Side-chain preferences of a minibinder against 8-oxo-dGTP diphosphatase

A tryptophan, set in a loop just beyond a tyrosine and a proline, was the most distinctive residue of the site examined on 8-oxo-dGTP diphosphatase from Ligilactobacillus equi. All structures and binding effects described here were predicted by computation, and none was measured.

The target sequence was: MTNTQIRAVAAVIGDGQGRYLMGRRKTDRIAGGKWEFPGGKVEAGESLREALKREIWEELGDQVEIGNLVCSTINHDYPWGQVTISFFAASLSSHHLKQVAASEFIWDTPEKLLQLDVLPASRSVLEELNGG

The 88-residue binder began as: EEEEEEEEEEEEEEEELREKLKELEELAKGNPEAQEMYESLKEILKAGNFEGLEEVMQWLLEHPDLFDEETLEKFAKNIFEIMPSLLI

Backbone model:
């Protein structure tokens, strides 16, 4: 059994008024149709913040101002490896979103976003943002 | 250009996993417990949820008659390469 480590980052992009951006996975993808914060894997040689800037450009076609972690980095230990997921507070420079990786985007409050079919780690972050 | 290349790489990883899933399905024929584990794995990946994956992978490791350790390692690697995008 190989013990591999993979790091992922995601952006919790706020509008300054209590709403956050989520994207919907395209239906032809694994876990298609579910909602997530934009992000992806950290590649070799990148810092977490470098990876996030690259992922946001690739997914949204925008530049991002990255703040602090929203919560403690999420860690999943498996017999065959570990995955860590770091969620950073962020804001977009232009708000002219491209529809590249996601089938649709939404801006809403955590309370409303929790009503969507949200992927597990993103759901946990939304619960933190919602007080709870 | 970079957007297209990144998307194609992710599609290749998912396609490779789908091919491994078809291989697993074929190997599970004639074994009801293996078929149940295969169906569980499909549902776990559809849901983007790790909780049941550990049990399925453990079961596979305990049944080397169905596939060898090298095949299991490649399978786990394929899943593991995709999981970060399923866990976000």
């Amino acid at each position: 059994m190989t013990n591999t480590q993979i790091r992922a980052v995601a952006a919790v992009i706020g509008d300054g008024q209590g709403r956050y951006l989520m994207g919907r996975r395209k239906t032809d993808r694994i876990a298609g149709g579910k909602w997530e914060f934009p992000g992806g894997k950290v590649e070799a040689g990148e810092s977490l913040r470098e990876a996030l800037k690259r992922e946001i450009w690739e997914e949204l076609g925008d530049q991002v101002e990255i703040g602090n972690l929203v919560c403690s980095t999420i860690n999943h230990d498996y017999p065959w490896g570990q995955v860590t997921i770091s969620f950073f507070a962020a804001s977009l420079s232009s708000h002219h979103l491209k529809q590249v990786a996601a089938s649709e985007f939404i801006w809403d409050t955590p309370e409303k976003l929790l009503q969507l079919d949200v992927l597990p780690a993103s759901r946990s972050v939304l619960e933190e943002l919602n007080g709870g | 250009e970079e957007e297209e290349e990144e998307e194609e790489e992710e599609e290749e990883e998912e396609e490779e996993l789908r091919e491994k899933l078809k291989e697993l399905e074929e190997l599970a024929k004639g074994n009801p417990e293996a078929q149940e584990m295969y169906e569980s794995l499909k549902e776990i990946l559809k849901a983007g949820n790790f909780e049941g994956l550990e049990e399925v992978m453990q079961w596979l490791l305990e049944h080397p008659d169905l596939f060898d350790e090298e095949t299991l390692e490649k399978f786990a690697k394929n899943i593991f390469e995709i999981m970060p995008s399923l866990l976000i």

The starting design had no reliable modelled position on the target. Each round mutated the parent sequence, the best design up to that point, and was judged against it.

In round 1, Phe80His was predicted to make the complex form more readily. The binder now had a defined position, with His80, in its fourth helix, lying against the target's Thr4, Ile6, Trp80, Gly81 and Gln82. Unlike phenylalanine, histidine can form hydrogen bonds, and those it made to the backbone of Thr4 and Gln82 may have helped to locate the helix. The mutation entered the parent sequence.

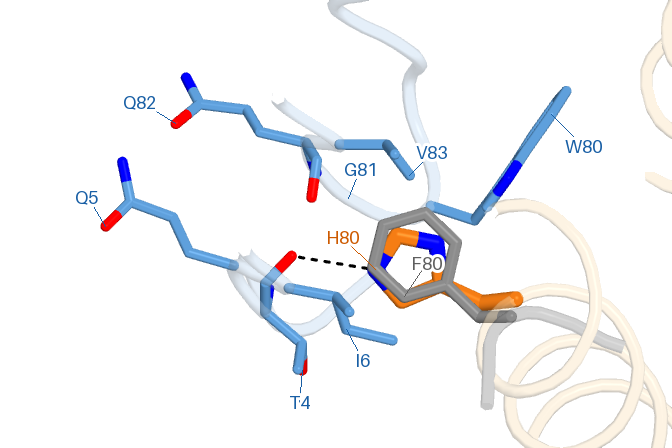
Phe80His near target Thr4, Trp80 and Gln82, with the old side chain gray, the new one orange and target residues blue. In every panel, a dashed line is a polar contact in that particular model; the text counts only contacts that most of the models share.

In round 2, Glu6Ile left computed binding about where it had been. Glu6, in a binder loop, had sat close to the like charges of the target's Glu55 and Glu58, whereas isoleucine only grazed Glu58. Any relief of repulsion was perhaps offset by weaker packing, and the mutation was not kept.

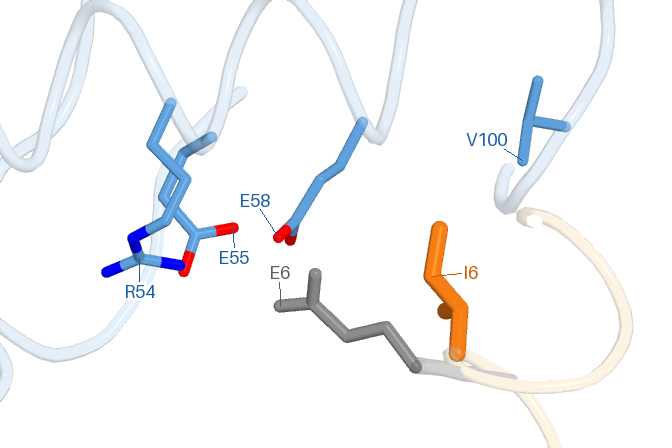
Glu6Ile near target Glu55 and Glu58.

In round 3, Glu7Tyr, Leu45Trp and Ile88Tyr were a step backward in predicted binding. In the parent, Glu7 had formed a salt bridge with the target's Lys26, Leu45 had bonded backbone to backbone with its Ala31, and the terminal Ile88 had engaged its Ile85 and Ser122. The variant could no longer be placed reliably and was discarded. Three bulky rings may have been hard to accommodate, but no single one could be blamed.

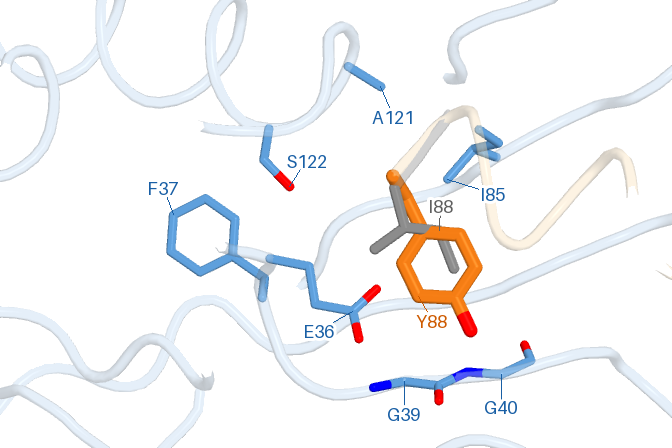
Ile88Tyr near target Glu36, Ile85 and Ser122.

In round 4, Glu9Ser with His80Leu made the modelled complex form far more readily. Loop position 9 had no lasting contact in either form. Leu80 gave up the histidine's hydrogen bonds but still packed against the target's Thr4, Trp80 and Gly81. The binder's Ala76, Met83 and Pro84 gained contacts with target Trp80, Val83 and Lys41, respectively, while links to Ala31, Lys34 and Tyr78 disappeared. Leucine plausibly seated the fourth helix better on this largely nonpolar surface, although the pair was never separated. Both mutations were carried forward.

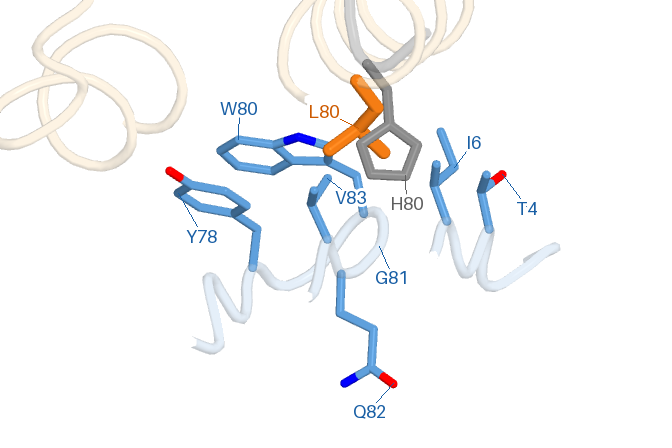
His80Leu near target Thr4, Trp80 and Gly81.

In round 5, Lys46Met, Phe50Met and Leu80Tyr shifted predicted binding unfavorably. Tyr80 packed more widely than leucine and hydrogen-bonded to the target backbone at Thr4, Gln5, Ile6 and Gln82. Met46, in the second helix, engaged target Ile30 and Ala31, which lysine had scarcely reached, while Met50, in the third, lost a faint contact with target Tyr78. The added contacts did not explain the decline, and the set was dropped.

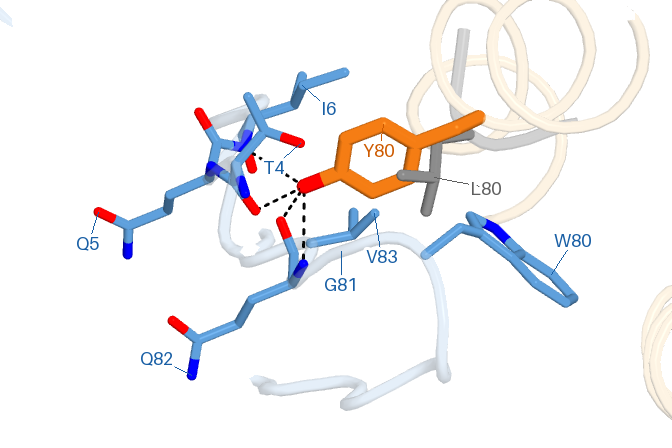
Leu80Tyr near target Thr4, Gln5, Ile6 and Gln82.

In round 6, Glu14Asp was a computed improvement over the parent sequence. Glu14, in the first helix, had formed salt bridges with the target's Arg25 and Arg29 and contacted Ile30; the shorter aspartate kept only the bridge to Arg29. However, the binder's Glu10 and Glu13 gained bridges to target Lys26 and Arg29, and its Leu17 came to rest on Ile30. Although some packing was lost elsewhere, the shorter acid seemed to align this acidic helix better with the basic target loop. Asp14 was retained.

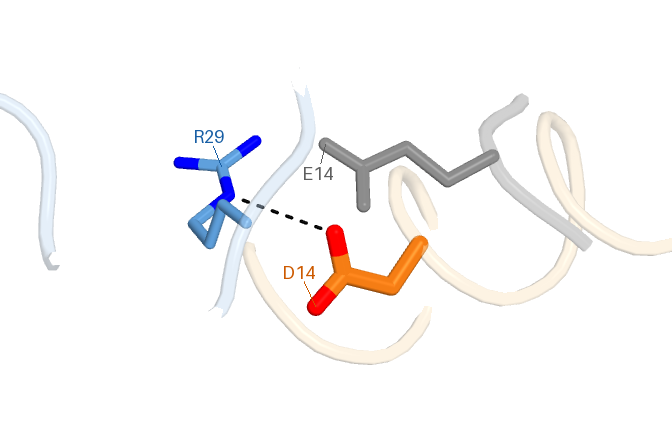
Glu14Asp beside target Arg29, with the old binder laid onto the new pose.

In round 7, Leu87Lys was predicted to make the complex form far less readily. Leu87, at the end of the fourth helix, had packed against the target's His76, Ile85 and Ala121 and shared a backbone hydrogen bond with Ala121. Lysine turned instead to Glu36, forming a salt bridge, and to Gly39. The binder also lost hydrogen bonds to target Ala31 and Tyr78. A charge pair apparently could not replace a hydrophobic anchor, and leucine stayed.

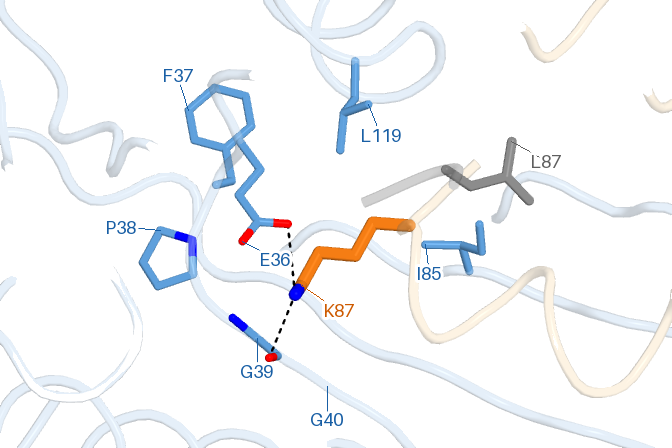
Leu87Lys near target Glu36, Gly39 and Ile85.

In round 8, Arg18Tyr, Glu81Tyr and Ile88Met shifted modelled binding favorably. Ile88 had packed on the target's Ile85 and Phe87; the longer, flexible methionine kept Ile85, reached Ala8, Ala10, Gly39 and Gly40, and hydrogen-bonded to Ser122 through its backbone. Tyr81 preserved a backbone bond to target Lys41 and added packing against it, while Tyr18 merely brushed target Asp28. A better fit among the small target residues was a reasonable explanation, but credit could not be divided. All three joined the parent sequence.

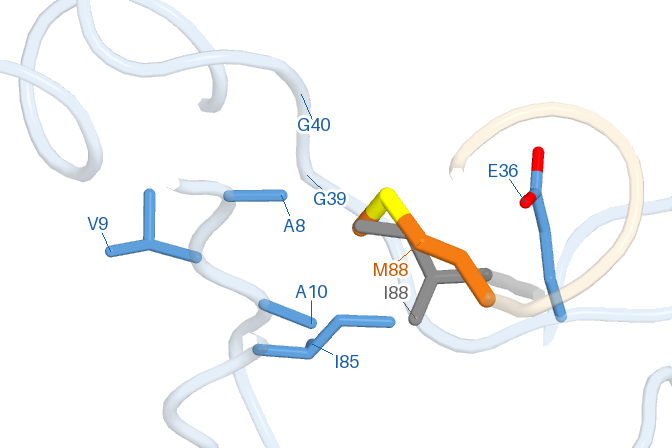
Ile88Met near target Ala8, Ala10, Gly39, Gly40 and Ile85.

In round 9, Leu61Met was neither a gain nor a loss in predicted binding. Both side chains packed from the third helix onto the target's Pro79 and Trp80, suggesting that either supplied enough nonpolar surface. Leucine was kept.

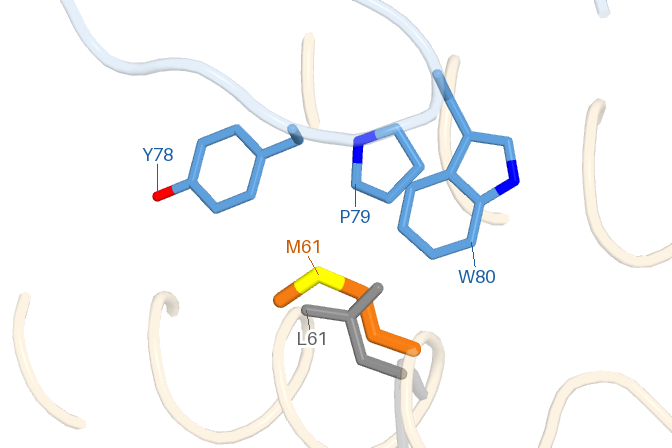
Leu61Met near target Pro79 and Trp80.

In round 10, Leu17Ile, Lys46His and Leu61Phe gave a complex expected to form about as readily as the parent's. Each kept its predecessor's target partners: Ile17 lay on Ile30, His46 skimmed Ala31 and Gly32, and Phe61 covered Pro79 and Trp80. Position 61 thus appeared to accept a ring as well, but nothing was adopted.

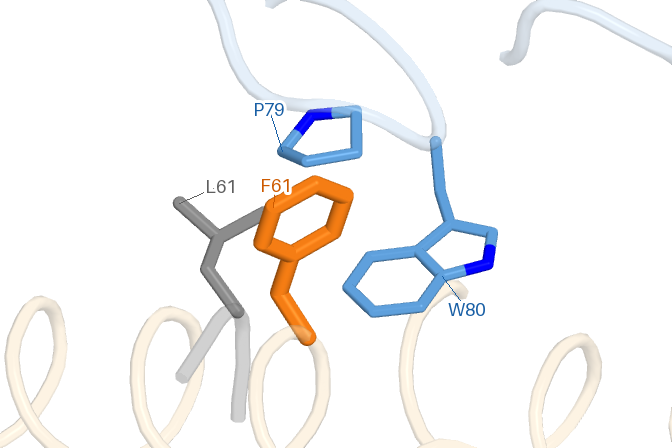
Leu61Phe near target Pro79 and Trp80.

In round 11, Glu10Gly, Asp65Glu and Ser85Val left computed binding essentially unmoved. Gly10 lost the salt bridge to target Lys26 and only grazed Arg29. Val85, in the fourth helix, exchanged a backbone bond to target Arg25 for packing on Ile30, and loop position 65 remained out of contact. The parent sequence stood.

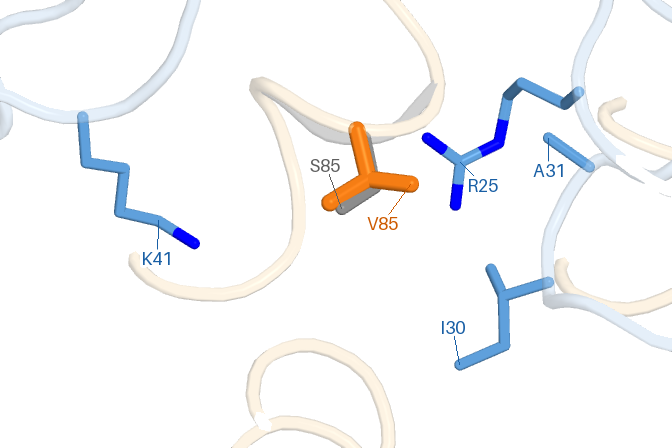
Ser85Val near target Arg25 and Ile30.

In round 12, Glu8Thr, Glu10Gly and Gln58Asn brought no predicted gain or loss. Gly10 again forfeited the bridge to target Lys26, this time bonding to Arg29 through its backbone. Thr8 came just within reach of target Val100, and position 58 had no steady partner before or after. The binder's Glu73 and Lys77 gained hydrogen bonds to target Thr2 without evident benefit, and the mutations were set aside.

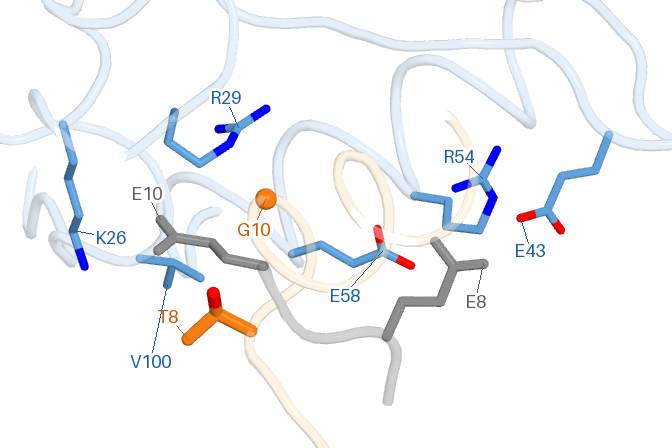
Glu10Gly and Glu8Thr near target Lys26, Arg29 and Val100.

In round 13, Ser85Val alone was predicted to let the complex form about as readily as before. Packing on target Ile30 again replaced the backbone bond to Arg25, so the polar and nonpolar contacts seemed of similar worth. Serine remained.

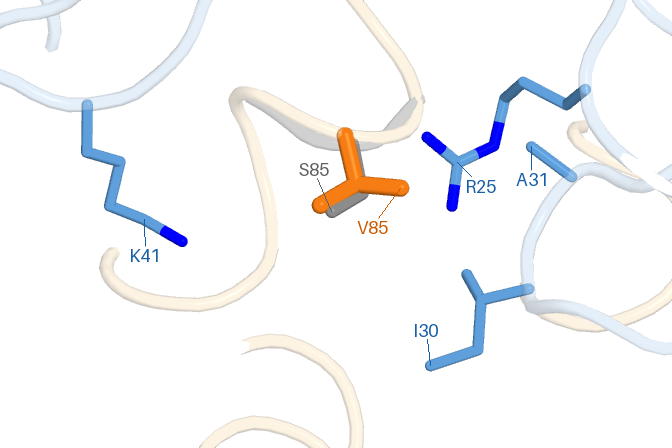
Ser85Val near target Arg25, Ile30 and Ala31.

In round 14, Glu10Gly with Ser85Val left modelled binding where it had been. The links to target Lys26 and Arg25 gave way to a light touch on Arg29 and packing on Ile30. The earlier neutral result had therefore probably not depended on Asp65Glu, and the pair was not taken up.

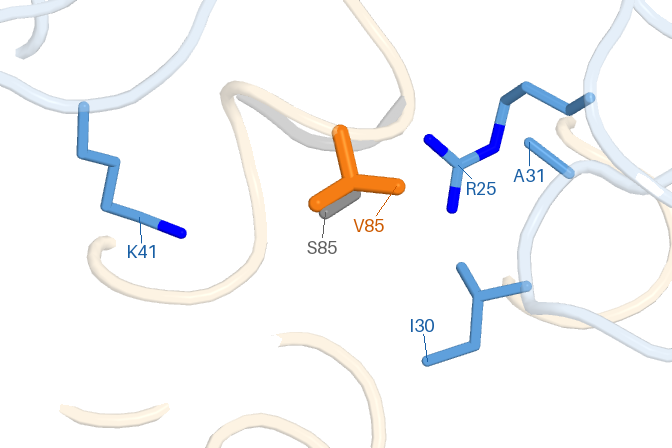
Ser85Val near target Arg25, Ile30 and Lys41.

In round 15, Glu10Gly alone was neither an advance nor a setback in computed binding. Glycine gave up both packing and charge pairing with target Lys26, leaving marginal contact with Arg29. That bridge thus appeared dispensable, perhaps because water competes well for such charges. Glu10 stayed in place.

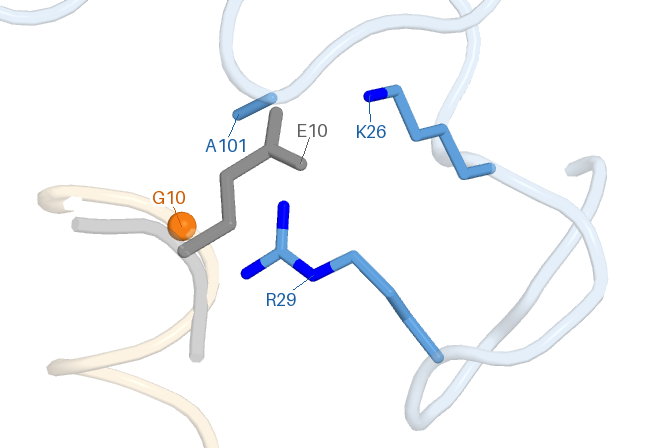
Glu10Gly near target Lys26 and Arg29.

In round 16, Glu8Thr, Glu19Arg and Leu61Met gave a complex predicted to form much as the parent's did. Positions 8 and 19 had no lasting contact, and Met61 preserved the packing on target Pro79 and Trp80. The binder's Glu10 gained a bridge to target Arg29 but also approached the like charge of Glu59. The parent sequence was unchanged.

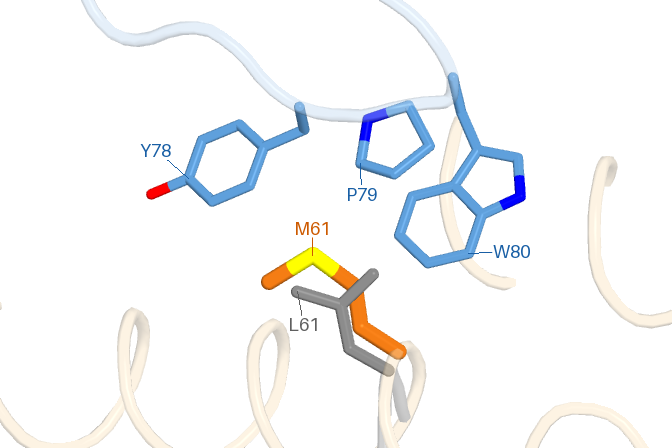
Leu61Met near target Tyr78, Pro79 and Trp80.

The best design was therefore that of round 8, carrying Glu9Ser, Glu14Asp, Arg18Tyr, Phe80Leu, Glu81Tyr and Ile88Met. It had a confidently modelled interface and was predicted to bind far better than the starting design.

Its sequence was: EEEEEEEESEEEEDEELYEKLKELEELAKGNPEAQEMYESLKEILKAGNFEGLEEVMQWLLEHPDLFDEETLEKFAKNILYIMPSLLM

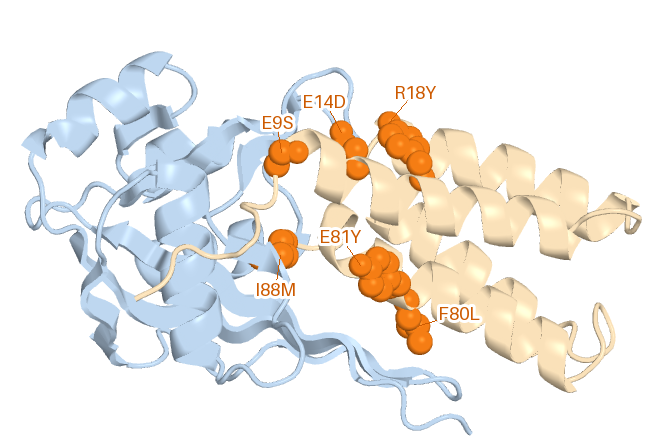
The whole final complex, with the target pale blue, the binder pale orange and side chains that differ from the start as orange spheres.

The predictions favored a largely nonpolar cover for the target's loop from Tyr78 to Gly81, with binder Met57, Leu61, Leu72, Ala76 and Leu80 gathered around Trp80, and Met83 and Pro84 extending onto target Val83. Position 61 accepted leucine, methionine or phenylalanine, whereas at position 80 the leucine designs outperformed those with rings, though other mutations accompanied the direct comparisons. At the binder's end, the models favored leucine at 87 against target His76, Ile85 and Ala121, and the best design placed methionine at 88 among the target's alanines and glycines, with Tyr81 against target Lys41. In the first helix they preferred aspartate to glutamate at 14, facing target Arg29, while positions 10 and 85 tolerated the changes tried. Above all they disfavored lysine at 87, and they also weighed against the combined large rings at 7, 45 and 88 and against assuming that extra hydrogen bonds or salt bridges meant stronger predicted binding.